A tyrosine in a loop of the target, a DUF4183 domain-containing protein from Paenibacus, forms a meeting point for CDR1 and CDR3 of the nanobody examined here. Beside it lie target strands that offer both hydrophobic side chains and backbone hydrogen bonds.

The target sequence is: MRLKRKKRIRKTKHSGSLRILQAKTAVFVTFSDGIRRIYRNRDQDPSYGRVRIPDPRTVSYMNLFVNAVLQPSSVYRVSRGKLRLRSPELPEKGVPIMLQFVTILGKHSRGCRGRKTATTCRSPHKVR

The starting nanobody is: QVQLVESGGGLVQAGGSLRLSCAASGFTFRILSDAWFRRAPGKEREFVAAIRPSDGKTYYTDSVKGRFTISRDHAKNTVSLQMNSLRPEDTAVYYCARWVLVTVGGTISMLAYWGQGTRVTVSA

Numbering runs sequentially along each chain, without an antibody scheme. The tyrosine is target Y48. Nearby, the binder's CDR2 meets target F31, D45 and S47, its framework reaches target E92 and K93, and its CDR3 extends across the strands. All structures, and all verdicts on whether a mutation strengthens, weakens or maintains binding, are computed rather than measured. Each mutant is compared with the parent sequence, meaning the best design so far.

The mutant R52T/M110V is far inferior by the score. In the parent sequence, binder R52 rests against target F31 and forms a salt bridge with D45, while binder M110 lies among target F65, A68, P96 and M98. Both replacements are shorter and could weaken these contacts, but the mutant cannot be placed reliably on the target, and the blame cannot be divided.

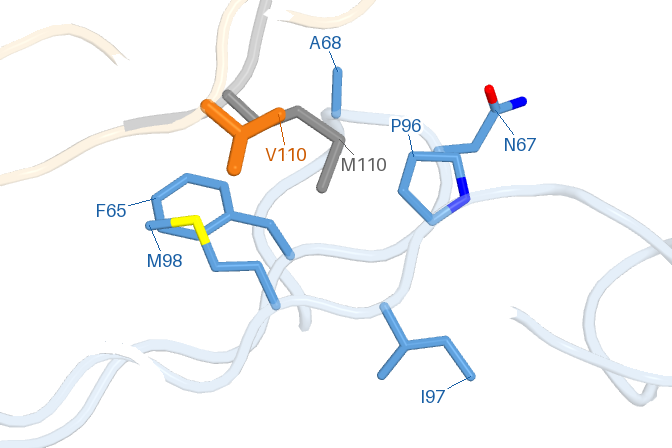
M110V is shown with the old side chain in gray, the new one in orange, and target residues including F65, P96 and M98 in blue. Each close-up shows one of several predicted models, with close polar atoms joined by dashes; some don't hold up in repeat predictions, and the text doesn't count them.

With S54G/A112T, the score marks the design as inferior. Binder S54 in CDR2 hydrogen-bonds to target D45 and S47, whereas glycine, lacking a hydroxyl, holds no stable contact. Binder position 112 only grazes the target with either side chain. The lost hydrogen bonds are a plausible cause, although the two mutations are not tested separately.

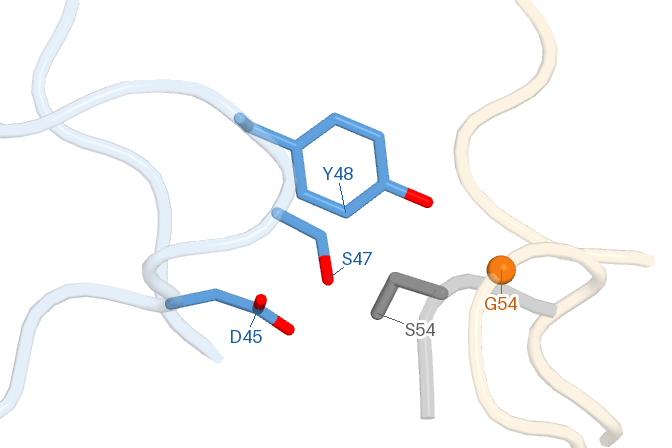
S54G is shown beside target D45, S47 and Y48.

I108T in CDR3 scores about level with the parent sequence and is not kept. Threonine, like isoleucine, branches at its beta carbon, and it preserves both the packing against target V27 and the backbone hydrogen bond to target Q100. Binder W99 gains a hydrogen bond to the backbone of target N67, to no evident benefit.

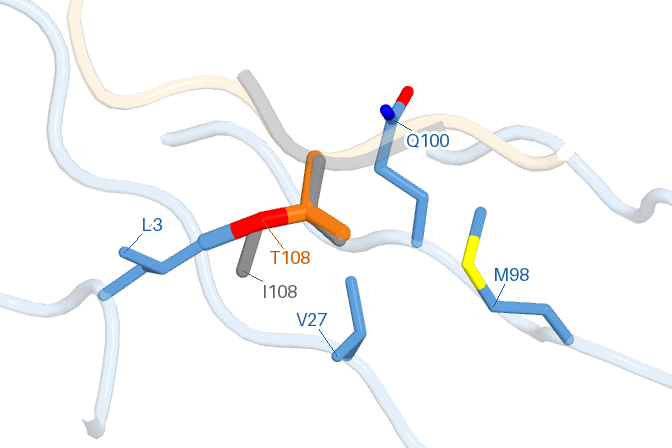
I108T is shown with target V27, M98 and Q100.

R52M gives a far inferior mutant, for which no dependable bound structure emerges. Methionine is long and could in principle still lean on target F31, but it cannot replace the salt bridge to target D45. This single mutation suggests that arginine's charged tip matters, which also fits the result of R52T/M110V.

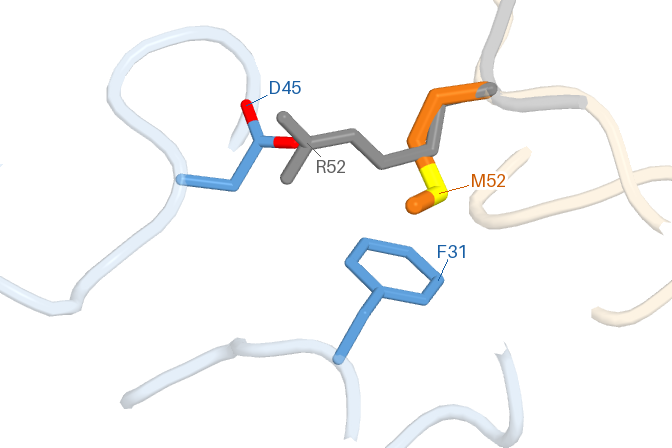
R52M is shown next to target F31 and D45.

S109R leaves the score essentially unchanged. The CDR3 serine makes only glancing contact with target F65, M98 and Q100, and arginine merely brushes M98. The longer, charged side chain appears to find neither a partner nor an obstacle, so serine stays.

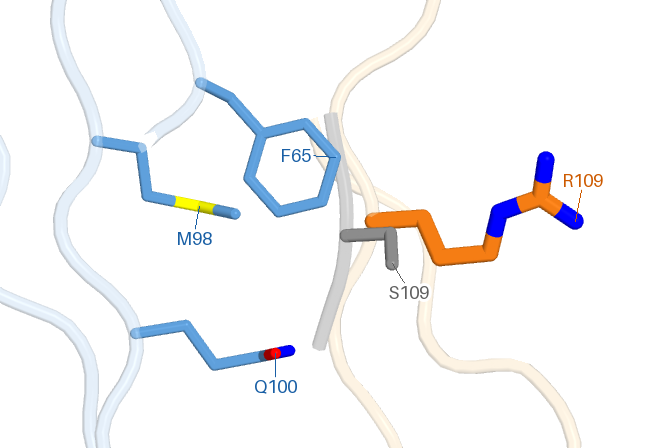
S109R is shown near target F65, M98 and Q100.

T107I is superior by the score and enters the parent sequence. The CDR3 threonine skims target T25, Y61, Q100 and V102, and isoleucine just as lightly skims A23, T25, Y61 and Q100. A larger hydrophobic group reaching toward target A23 may help, but such faint contacts do not fully explain the gain.

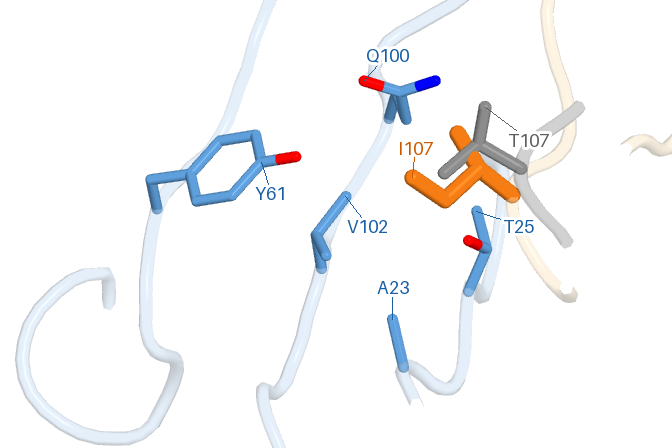
T107I is shown among target A23, T25, Y61, Q100 and V102.

I108T, now made alongside binder I107, proves superior and is carried forward. In this background both isoleucine and threonine lie against target T25 and V27 and use their backbone to hydrogen-bond with target T25 and Q100. The contacts therefore leave the improvement unexplained. Still, the same mutation is neutral beside binder T107, showing that a substitution's value can depend on its neighbor.

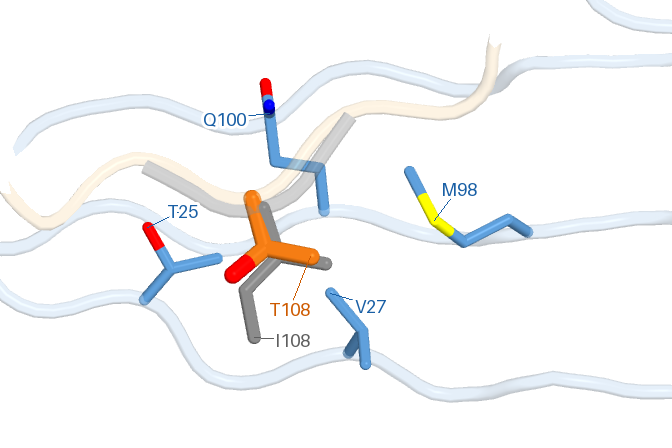
I108T is shown with target T25, V27, M98 and Q100.

The mutant W99T/L111F is comparable to the parent sequence and is not adopted. Threonine at binder position 99 retains tryptophan's hydrogen bond to target N67 and its contact with P96, but gives up packing against N67 and A68. Binder S33 also settles against target P96, perhaps compensating. Binder position 111 stays at the margin, near target A68.

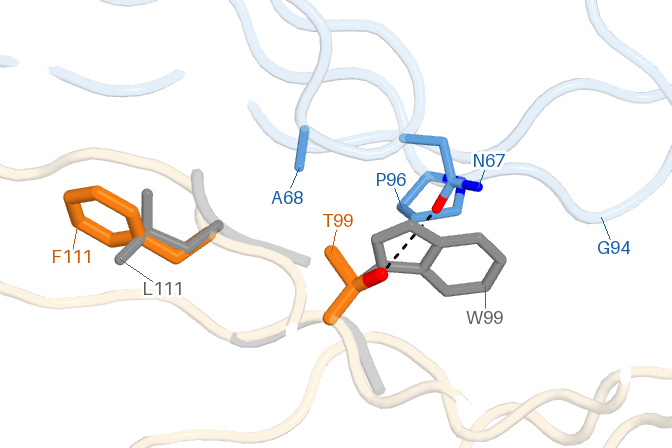
W99T/L111F is shown with target N67, A68, G94 and P96.

I107Q comes out far inferior by the score. In the current parent sequence, binder I107 sits against target A23, while glutamine lies against target T25 instead. Its binder neighbors G106 and T108 each lose a backbone hydrogen bond with T25, and T108 loses its packing there too. A hydrophobic residue at 107 seems to help hold this stretch of CDR3 along the target strand.

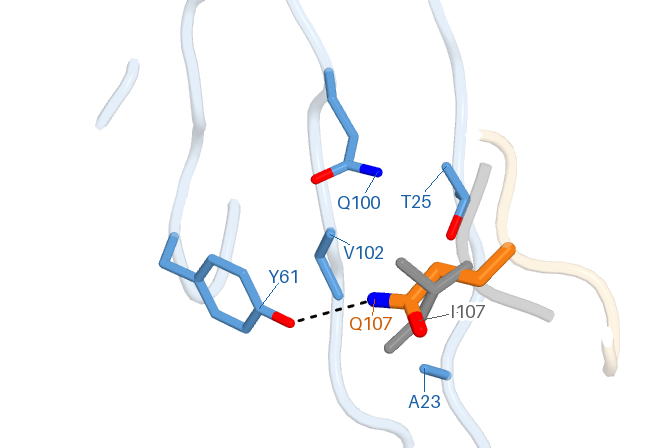
I107Q is shown among target A23, T25, Y61 and Q100.

For T108N, the score is far inferior to that of the parent sequence. Asparagine keeps the backbone hydrogen bonds to target T25 and Q100 and the contact with V27. However, it no longer packs against T25, and binder S109 loses its hydrogen bond to target Q100. Since threonine and asparagine are both polar, shape is the likelier issue: asparagine lacks the beta branch that threonine and isoleucine share.

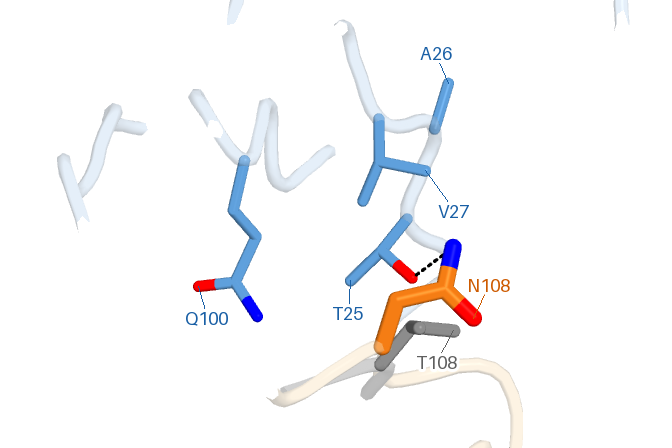
T108N is shown beside target T25, A26, V27 and Q100.

L32F/S109T ranks as far inferior. Binder L32 in CDR1 leans on target Y48, and phenylalanine extends that contact to target V29, F31 and P96. Meanwhile, threonine at binder position 109 fails to keep serine's hydrogen bond to target Q100, and binder M110 parts from target F65. Either mutation could be responsible, but extra contacts in one loop clearly do not guarantee a better design.

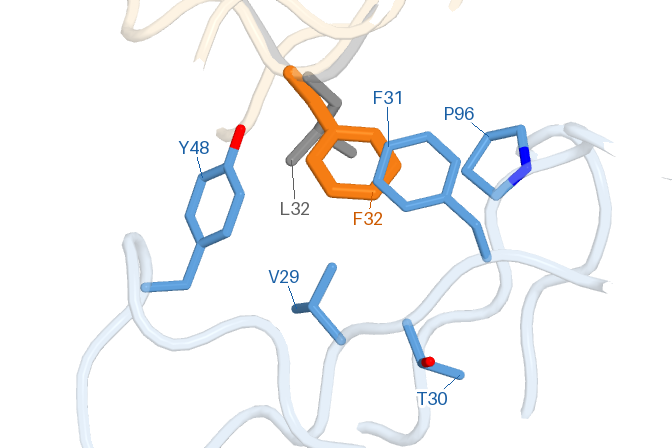
L32F is shown with target V29, F31, Y48 and P96.

The score puts W99Y/T108V on a par with the parent sequence, which is retained. Tyrosine reproduces tryptophan's hydrogen bond to target N67 and its packing against N67, A68 and P96. Valine, close to threonine in shape, still covers target T25 and V27, though its backbone bond to T25 is lost. This fits the idea that branching at binder position 108 matters more than a hydroxyl.

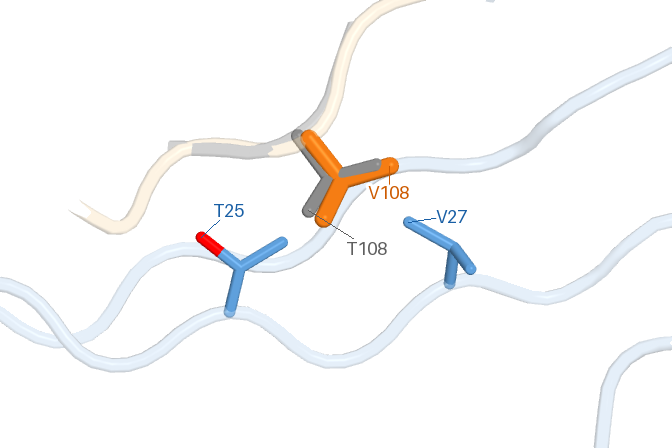
T108V is shown against target T25 and V27.

S109W/M110V yields an inferior design. Tryptophan trades serine's hydrogen bond to target Q100 for packing against target F65. Valine keeps methionine's contacts with target F65, A68 and M98 but no longer reaches P96. Binder G106 and T108 also lose backbone bonds to target T25, suggesting that the pair disturbs how CDR3 lies on the strands.

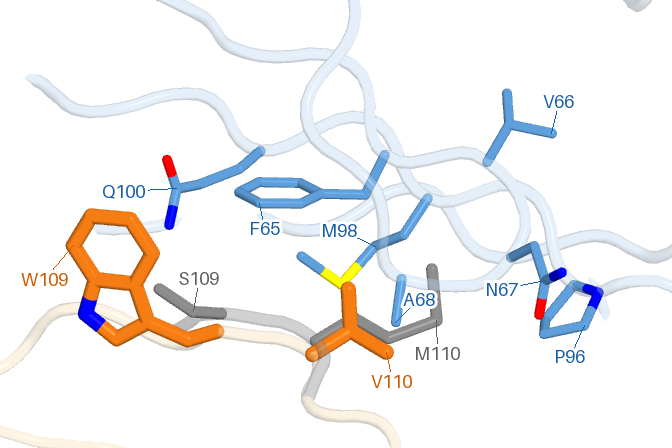
S109W/M110V is shown with target F65, A68, P96, M98 and Q100.

Y59H in CDR2 makes no appreciable difference to the score, and tyrosine remains. Histidine rests against target K93 and G94 just as tyrosine does, so a smaller ring seems sufficient. The salt bridge from binder D62 to target K93 disappears, as it does in W99Y/T108V, without an obvious cost in either mutant.

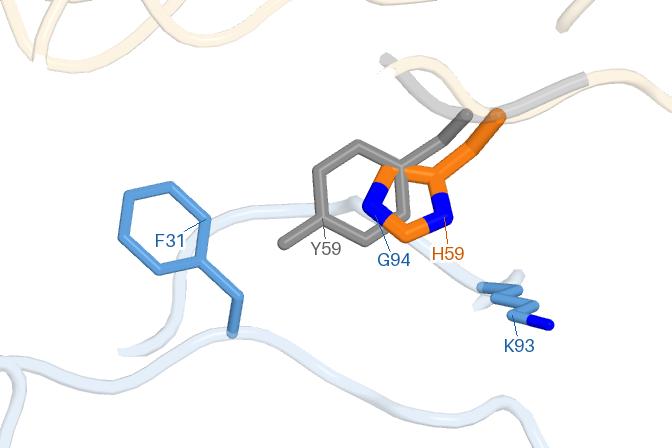
Y59H is shown near target F31, K93 and G94.

G106R is inferior by the score. The CDR3 glycine hydrogen-bonds to target T25, including a direct bond between the two backbones. Arginine keeps a bond to T25 but loses that backbone pairing. Binder T108 also stops packing against T25, and binder S109 lets go of target Q100, so the disturbance appears to spread along the loop.

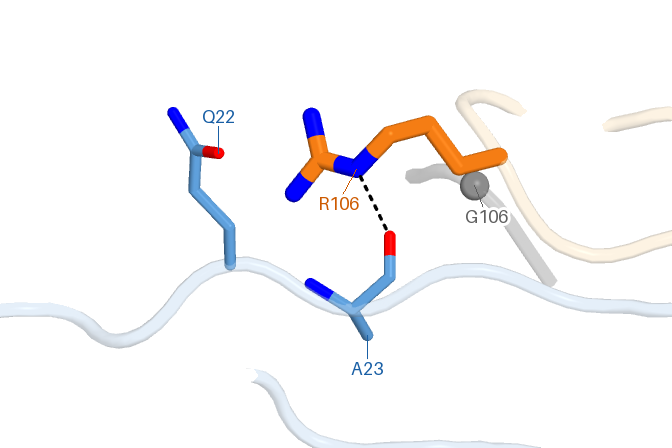
G106R is shown beside target Q22 and A23.

G106E also scores as inferior to the parent sequence. Glutamate preserves glycine's hydrogen bonds to target T25 and lies against target A23, but binder I107 loses its own contact with A23. Because long side chains of opposite charge both do worse, glycine's small size or backbone freedom is probably what suits this position.

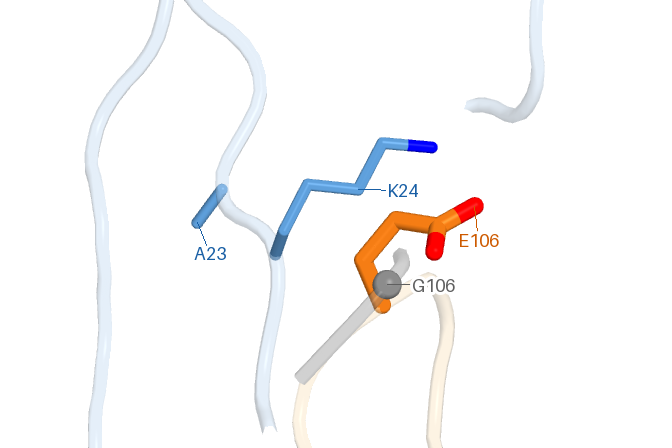
G106E is shown beside target A23 and K24.

P53G/W99F is superior by the score and becomes the parent sequence. Binder P53 has no lasting target contact, and glycine only brushes target Y48. Phenylalanine keeps tryptophan's packing against target N67, A68 and P96 without the hydrogen bond to N67. Elsewhere, binder L32 gains contact with target F31, binder S33 meets target P96, and the backbone of binder S54 bonds to target Y48. A more flexible CDR2 and a smaller ring may let the loops settle closer, though neither mutation can be credited alone.

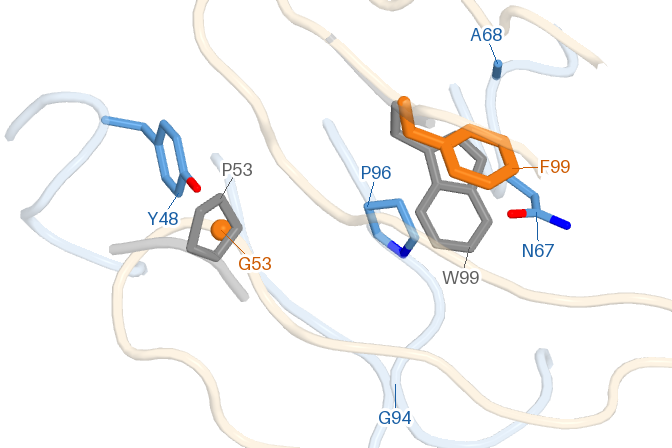
P53G/W99F is shown with target Y48, N67, A68, G94 and P96.

The best design of the series carries P53G/W99F/T107I/I108T. By the score it is far superior to the start, and its interface is predicted with confidence.

Its sequence is: QVQLVESGGGLVQAGGSLRLSCAASGFTFRILSDAWFRRAPGKEREFVAAIRGSDGKTYYTDSVKGRFTISRDHAKNTVSLQMNSLRPEDTAVYYCARFVLVTVGGITSMLAYWGQGTRVTVSA

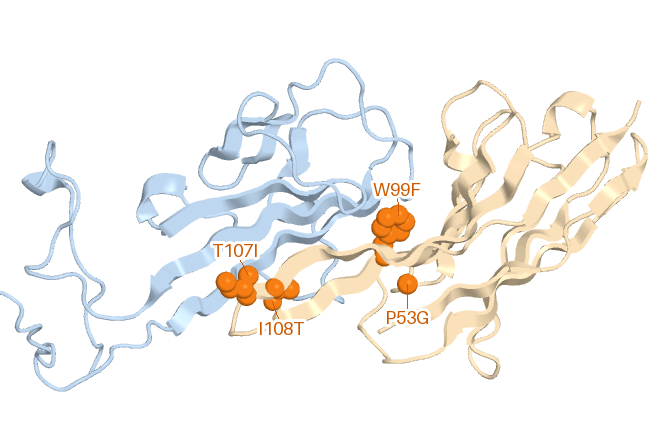
The whole final complex is shown with the target in pale blue, the binder in pale orange, and side chains that differ from the start as orange spheres.

Against this target, the predictions favor a CDR3 whose backbone hydrogen-bonds to target T25 and Q100. That segment does best with glycine at binder position 106, hydrophobic isoleucine at 107 beside target A23, and a small beta-branched residue at 108 over target T25 and V27. The best design also places binder M110 on the hydrophobic patch around target F65, P96 and M98, and pairs binder F99 with G53. In CDR2, the predictions favor arginine at 52 against target F31, although its salt bridge is absent from the final model, and, less certainly, serine at 54 facing target D45. CDR1 and binder L101 cover target Y48.

Binder positions 59 and 99 appear to tolerate some variety. The predictions disfavor long charged side chains at binder position 106, glutamine at 107, asparagine at 108 and replacement of R52, as well as the combinations S54G/A112T, L32F/S109T and S109W/M110V.